The target was the DUF4332 domain-containing protein from Thermoplasmatales archaeon SW_10_69_26.

Target sequence: MELEDIKGVGASAATKLRDTGIETVEELVEIDMRGRSIDGLSRDHVDKLRNNARRLLEAQETGDLTLVDGLGPSAAEKLNAHGVESIEDLIDLDLRSEDVEGLSTENLQKLKRNAEYLVPDHG

Starting minibinder sequence: SRRAWRAMSPEERRAVQQRIYERIEAAVRRLEAMSPEEAKRNKERFREERRQLRMAAWHYGSTEKIKEAKKRFRLLLVAIQ

This is the structural model for those sequences.
Amino acid sequence: MELEDIKGVGASAATKLRDTGIETVEELVEIDMRGRSIDGLSRDHVDKLRNNARRLLEAQETGDLTLVDGLGPSAAEKLNAHGVESIEDLIDLDLRSEDVEGLSTENLQKLKRNAEYLVPDHG
Amino acid sequence: SRRAWRAMSPEERRAVQQRIYERIEAAVRRLEAMSPEEAKRNKERFREERRQLRMAAWHYGSTEKIKEAKKRFRLLLVAIQ
């Protein structure tokens, strides 16, 4: 898992983070920003990237569906009843051959798109 | 600079993906061979194994065979009472 896997971290931001000595997603989350700055990135921007990094780590560790925007406990229960227990399961759900009781195809497509924004594709 | 482990060749990546597929298929076969009572007793162990295999597949990329095997594994676990 690389810095570029974090939502909002492109090549430019990744270079600036690495130049500061931040090489991993875990390091970005754990760095003490009191009295420190990262050249070329505002404090607000770094805070946003750190939040995205925490969400990525939590999504990777737990696969927790409720990290997905618009996916509350009710939708999670319906997905769990269909065996969809993780963000990866949701991304891989085959809407041509599967349906989930209580969730429309349109809602599932929206949730799949939101899950993809949370967890970027590995190239 | 890039870490050496990030320079995985396409051949190495495919080999890892094949091993992940085989591990999923082996887990599916083990679960299919169990009596309903044994499957129920082991449900949580299989859920943990599935979680680990999903994470591995996520890191190395899921082939179509892996996606199909993951779907089979998921549905088998749902079928346990």

All structures and binding effects here were predicted from computer-generated interfaces, and none was measured.

## Variant 1

The Arg54Tyr + Lys67Arg variant looked like a worse predicted binder than the starting design. Neither design had a reliable placement on the target, so contacts could not explain the difference. The starting design remained the template, the best design so far and the basis for the next changes.

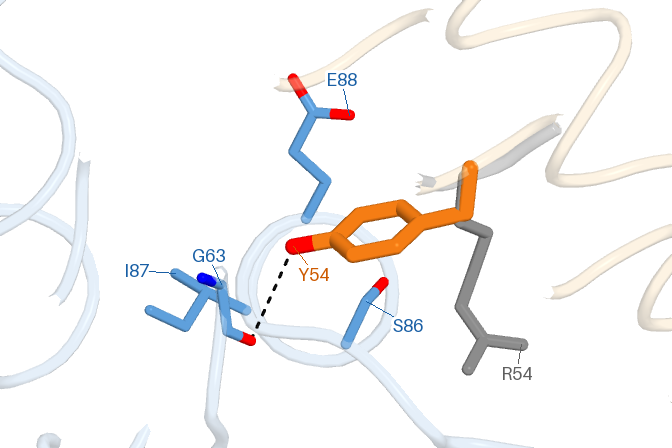
Arg54Tyr near target Gly63, Ser86, Ile87 and Glu88, with the old side chain gray, the new one orange and target residues blue. Throughout, dashed lines are the polar contacts of just the one model drawn; the discussion ignores those that don't recur across predictions.

## Variant 2

The affinity of Arg3Ala + Trp5Leu + His59Asn was estimated to be close to the template's. The binding position was still uncertain, so the result said little about these residues, and the changes were dropped.

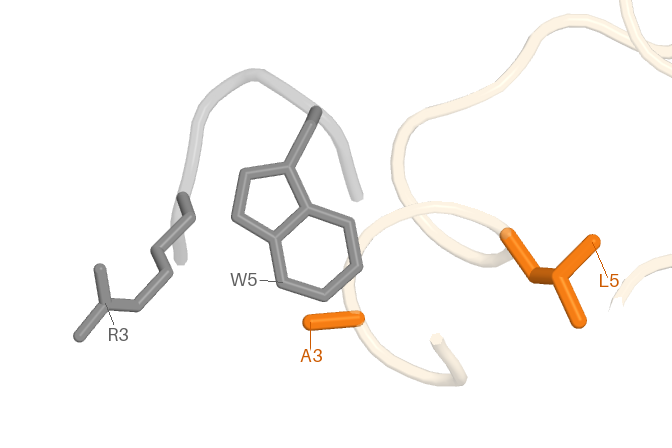
Arg3Ala and Trp5Leu, with no target residue near enough to draw.

## Variant 3

Lys40Arg + Lys43Leu + Met55Leu came out a predicted winner and became the template. The binder now had a defined position, with its Leu55, in helix 3, resting against target Thr62. Leucine is less flexible than methionine and may have fitted the threonine's methyl group better. Binder Arg40 and Leu43 made no consistent target contact, but their share of the gain could not be separated.

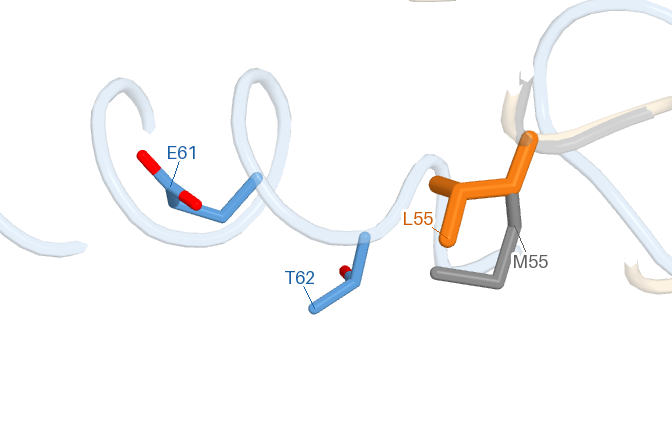
Met55Leu beside target Glu61 and Thr62.

## Variant 4

Trp58Asn + His59Arg + Val78Leu weakened predicted binding and was discarded. Binder Trp58, in helix 3, had lain against target Gln60, Gly63, Ile87, Glu88, Leu118, Val119 and Pro120, and hydrogen-bonded to the backbone of Ala59 and Gln60. The small, polar asparagine reached only Gln60.

Binder Arg59 lost the histidine's hydrogen bonds to the target's Glu61 backbone and His122, while Leu78 touched target His82 as valine had. The binder shifted, plausibly because its aromatic anchor was gone.

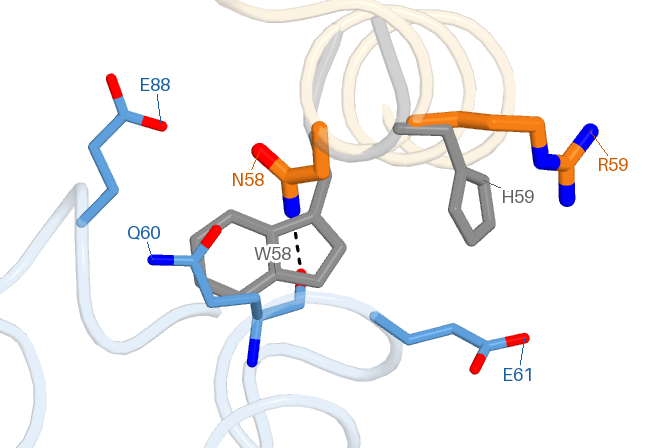
Trp58Asn and His59Arg near target Gln60, Glu61 and Glu88.

## Variant 5

In the predictions, Trp5Leu + His59Ser + Lys67Arg appeared to compromise binding, and the template stayed. Binder Ser59 kept none of the histidine's contacts with target Glu61 and His122, and neighboring Trp58 lost target Leu118 and Pro120. Binder position 5 had no stable contact either way, and Arg67 lay against target Asp92 as lysine had, leaving His59Ser the likeliest cause.

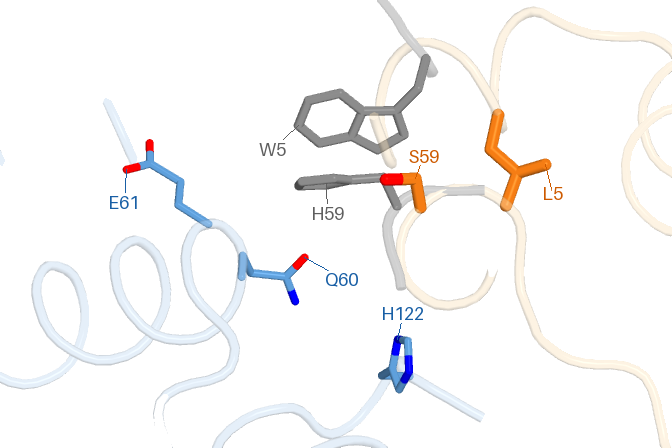
His59Ser and Trp5Leu with target Gln60, Glu61 and His122.

## Variant 6

Predicted binding of Arg54His + Lys71Thr was stronger than the template's, and both changes were carried forward. Binder Arg54 gave up salt bridges to target Glu85 and Asp89, with histidine only grazing Ser86, and position 71 lost its bridge to target Asp94. These losses did not explain a gain. Rearrangement nearby might have, since binder Arg51 replaced Arg50 at target Glu85 and binder Arg74 hydrogen-bonded to the target's His82 backbone.

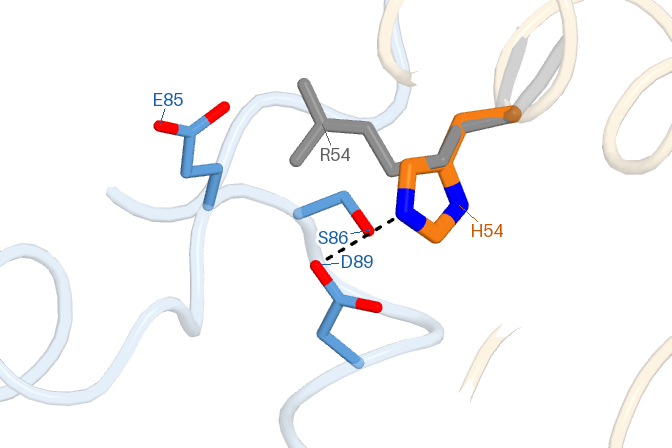
Arg54His near target Glu85, Ser86 and Asp89.

## Variant 7

The Ala7Ser + His54Arg + Lys70Ala variant looked like a far better predicted binder and became the template. The restored binder Arg54 now formed salt bridges with target Glu88, Asp89 and Asp92, a cluster suited to arginine's broad, positively charged tip. Binder Ala70 gave up the lysine's bridge to Glu88, which binder Lys67 took over. Binder Ser7 made no lasting contact, but nearby Arg6 paired with target Glu26.

Arginine had occupied position 54 in lower-ranked designs too, so its value probably depended on the surrounding changes.

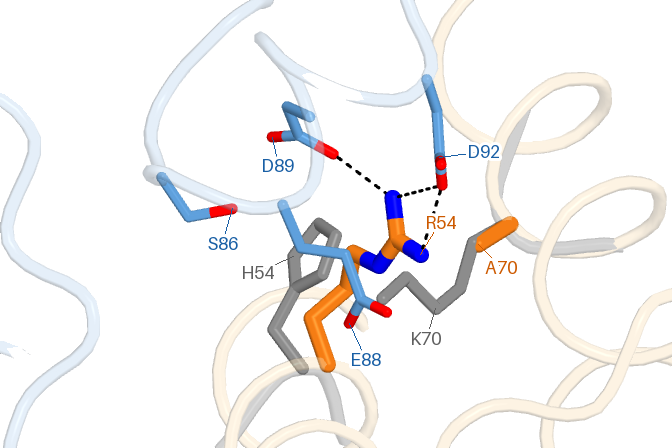
His54Arg and Lys70Ala with target Ser86, Glu88, Asp89 and Asp92.

## Variant 8

The affinity of Tyr60Arg + Lys67Asn was estimated to be far lower than the template's. Binder Lys67, in helix 4, had formed salt bridges with target Glu88 and Asp92, whereas the short, neutral asparagine merely touched Asp92. Binder Tyr60 had only brushed target His122, and arginine found no partner. The missing charge at 67 was a plausible cause, though binder Trp58 also lost some packing.

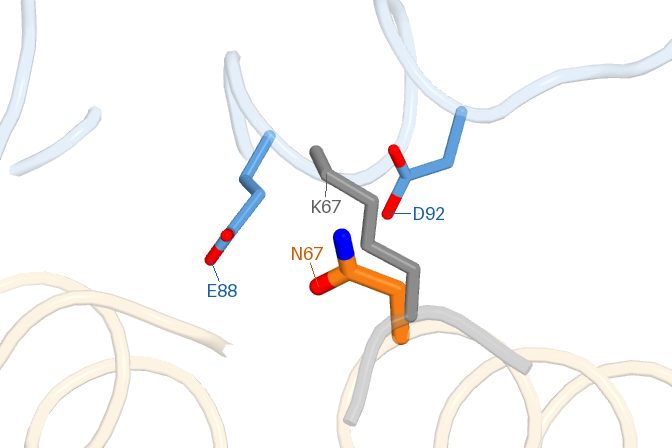
Lys67Asn beside target Glu88 and Asp92.

## Variant 9

Arg54Tyr + Ala57Tyr + Arg74Asn was a predicted loser by a wide margin, and the binder could no longer be placed reliably. It lacked both Arg54 and Arg74, which had lain along target Gly83 and Val84 and paired with Glu98. A bulky ring also replaced binder Ala57 beside target Glu88. Lost charge, crowding or both could have been responsible.

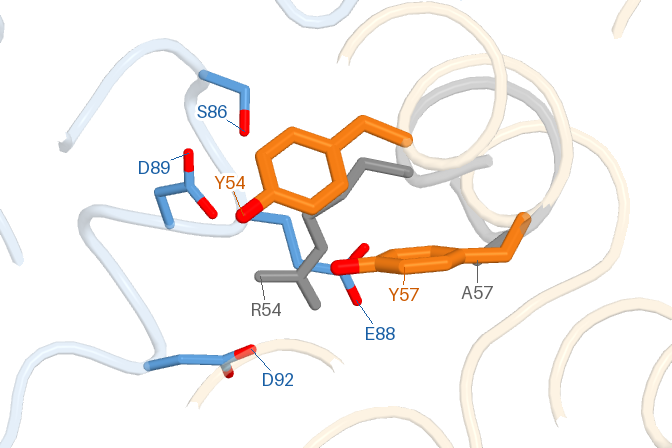
Arg54Tyr and Ala57Tyr, overlaid on the template's pose, near target Ser86, Glu88, Asp89 and Asp92.

## Variant 10

Leu55Glu + His59Asn greatly weakened predicted binding. Binder position 55 lost its packing on target Thr62, position 59 lost target Glu61 and His122, and the binder moved. Glutamate put a negative charge near an already acidic surface, and asparagine lacked the histidine's ring, so either could have contributed.

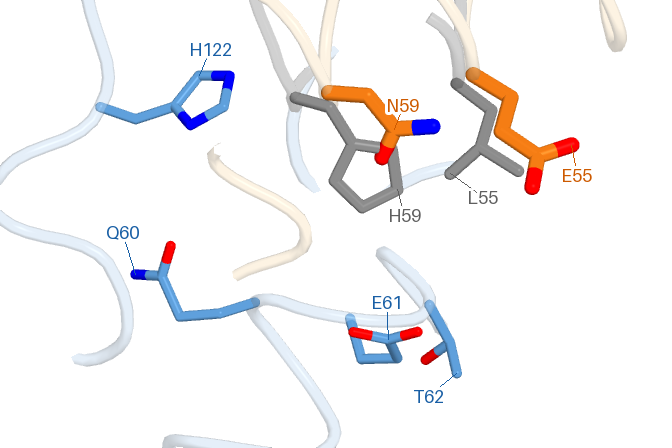
His59Asn and Leu55Glu with target Gln60, Glu61, Thr62 and His122.

## Variant 11

As modelled, Arg54Ser + Ala57Pro appeared to compromise binding severely. Binder Ser54 hydrogen-bonded to target Ser86 in place of the arginine's salt bridges to the acidic cluster. Binder Pro57 pressed against target Glu88, but proline lacks the backbone NH that a helix needs and may have distorted helix 3. Just downstream, binder His59 and Ser62 lost hydrogen bonds to the target.

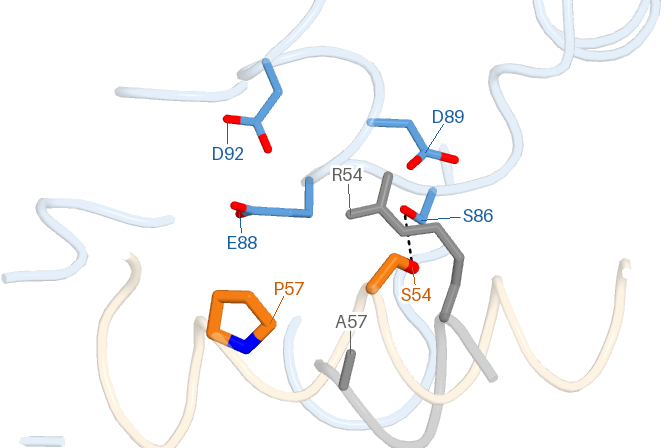
Arg54Ser and Ala57Pro near target Ser86, Glu88, Asp89 and Asp92.

## Variant 12

Against the template, Arg54Lys + Trp58Ile was predicted to be much weaker. Binder Lys54 kept the salt bridges to target Glu88 and Asp89 but missed Asp92. Binder Ile58 touched only target Gln60 and Glu88, losing the hydrophobic residues and backbone hydrogen bonds that tryptophan had reached. Charge and hydrophobicity alone seemed insufficient without the original shapes.

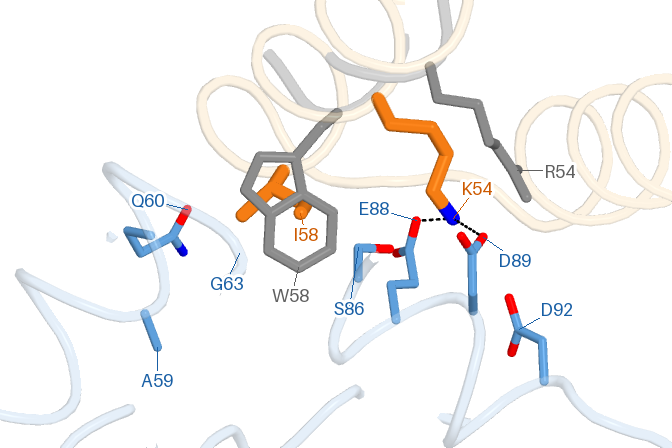
Trp58Ile and Arg54Lys with target Ala59, Gln60, Gly63, Ser86, Glu88, Asp89 and Asp92.

## Variant 13

The Trp58Ile + Tyr60His variant looked like a far worse binder in the prediction. Binder Ile58 retained only target Glu88, His60 lost the tyrosine's faint contact with target His122, and the binder shifted. With Arg54 intact this time, the result added to the suspicion that isoleucine could not fill the tryptophan's site.

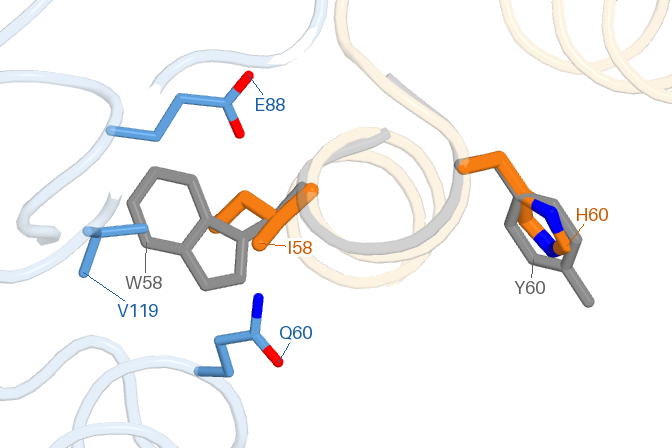
Trp58Ile and Tyr60His near target Gln60, Glu88 and Val119.

## Variant 14

The affinity of Trp5Tyr + Ala57Leu was estimated to be far below the template's. Binder Tyr5, in helix 1, kept the tryptophan's packing on target His122 and added a hydrogen bond. Binder Leu57 grazed His122 instead of target Glu88, and binder Lys67 lost its bridge to Glu88. These modest differences did not account well for so large a drop.

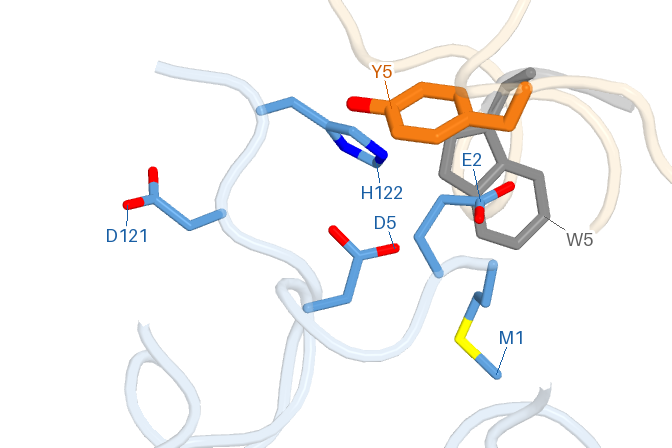
Trp5Tyr with target Met1, Glu2, Asp5, Asp121 and His122.

## Variant 15

Arg6Lys + Arg13Leu + Trp58His was a heavy predicted loser, with no dependable binding position. In the template, binder Arg6 had paired with target Glu26, and binder Arg13 had rested on target His122. Histidine at 58 kept an aromatic ring but was probably too small and polar to replace tryptophan, although the other changes may have contributed.

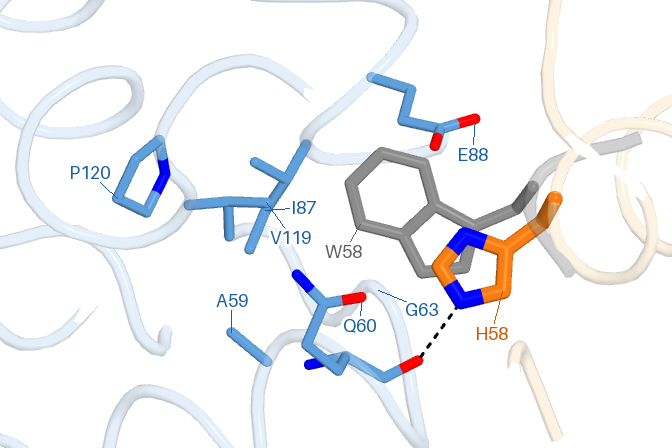
Trp58His near target Ala59, Gln60, Gly63, Ile87, Glu88, Val119 and Pro120.

## Variant 16

Arg2Leu + Val78Ser sharply weakened predicted binding. Binder Arg2 had only skimmed target Glu61, and leucine made no regular contact. In binder helix 4, Ser78 traded the valine's packing on target His82 for a hydrogen bond to that residue's backbone. Nonpolar contact may have been worth more here, but binder Arg6 and Trp58 also lost contacts, so the cause was uncertain.

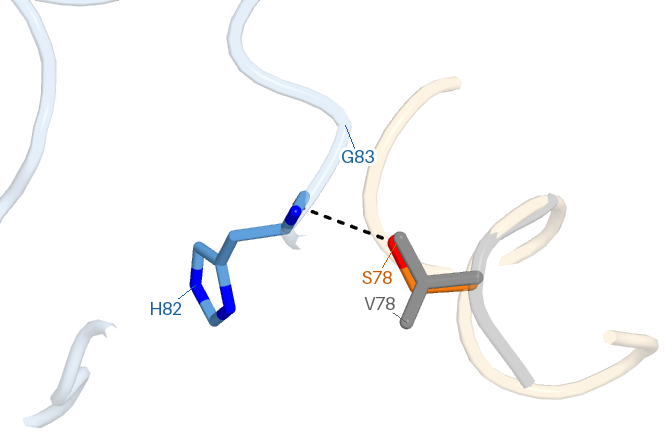
Val78Ser beside target His82 and Gly83.

## Variant 17

By prediction, Leu55Phe + Gly61Tyr + Arg74Leu appeared to compromise binding badly, and the binder's placement became uncertain. Leucine at binder position 74 could supply neither the salt bridge to target Glu98 nor the hydrogen bond to the His82 backbone. The new rings may also have crowded binder position 55, against target Thr62, and the binder's Gly61 loop, near target His122.

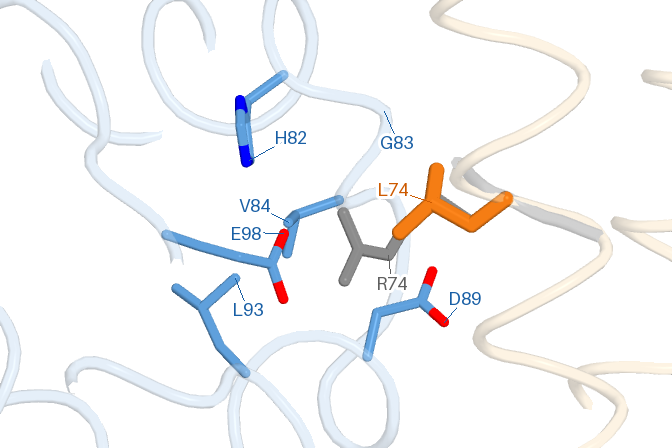
Arg74Leu, overlaid on the template's pose, with target His82, Gly83, Val84, Asp89, Leu93 and Glu98.

## Variant 18

Compared with the template, Arg51Gln + Arg74Lys was far weaker in predicted binding. Neutral binder Gln51 only brushed target Glu85, where arginine had formed a salt bridge. Binder Lys74 kept target Glu98 and Gly83 but lost Val84 and the His82 backbone hydrogen bond, suggesting that arginine's flat, wide tip offered more than charge. The two effects were not separated.

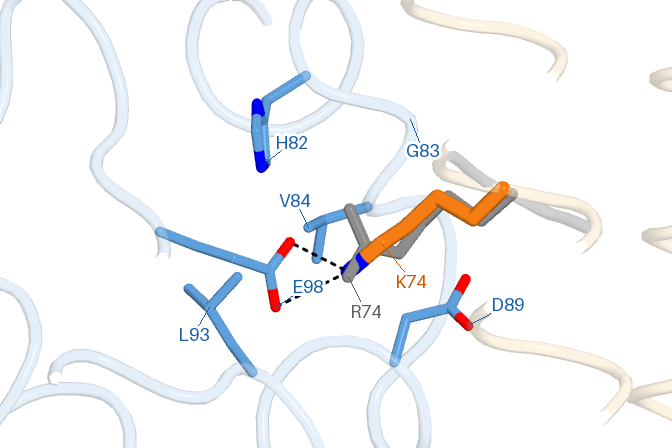
Arg74Lys with target His82, Gly83, Val84, Asp89, Leu93 and Glu98.

## Variant 19

The Arg50Thr + Trp58Phe + His59Phe variant looked like a much worse predicted binder, and no reliable complex emerged. Threonine removed the charge that binder Arg50 had offered target Asp89. The phenylalanines kept binder positions 58 and 59 aromatic but lacked ring nitrogens, which had probably supplied the hydrogen bonds to the target backbone.

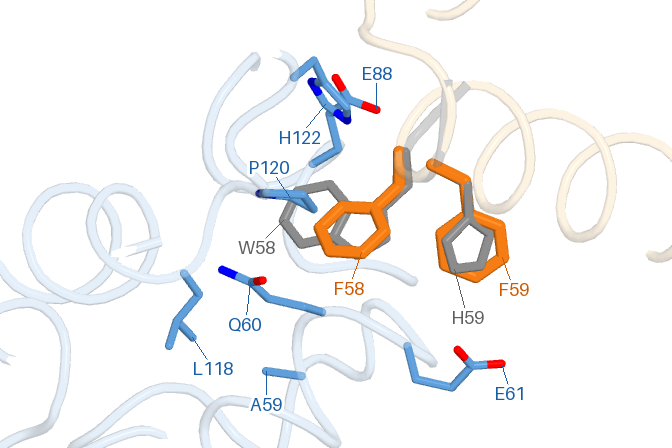
Trp58Phe and His59Phe, overlaid on the template's pose, near target Ala59, Gln60, Glu61, Glu88, Leu118, Pro120 and His122.

## Final design and target preferences

The best design was variant 7, which ranked far above the start and had a confidently predicted interface. Its net changes were Ala7Ser + Lys40Arg + Lys43Leu + Met55Leu + Lys70Ala + Lys71Thr.

Final sequence: SRRAWRSMSPEERRAVQQRIYERIEAAVRRLEAMSPEEARRNLERFREERRQLRLAAWHYGSTEKIKEAATRFRLLLVAIQ

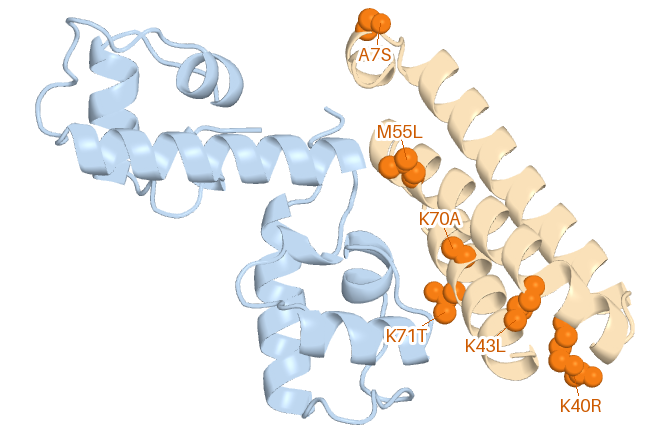
The final complex, with the target pale blue, the binder pale orange and side chains that differ from the start as orange spheres.

The predictions favored an aromatic anchor flanked by positive charges, though no change was tested alone. Binder Trp58 offered a large ring to the site around target Ile87, Leu118, Val119 and Pro120, along with backbone hydrogen bonds. Beside it, binder His59 engaged target Glu61 and His122. Binder Leu55 and Val78 provided aliphatic packing on target Thr62 and His82.

The target's acidic surface suited long, basic binder side chains: Arg54 and Lys67 at the Glu88, Asp89 and Asp92 cluster, Arg50 at Asp89, Arg51 at Glu85, Arg74 at Glu98 and Arg6 at Glu26. Placement seemed to matter more than total charge, since the binder's lysines at 70 and 71 were removed in improved variants.

Once the interface had formed, the predictions disfavored variants that replaced binder Trp58 or His59, put an acid at 55, or put bulk or proline at 57. They also went against variants that neutralized the final design's key basic residues or substituted lysine for its interface arginines.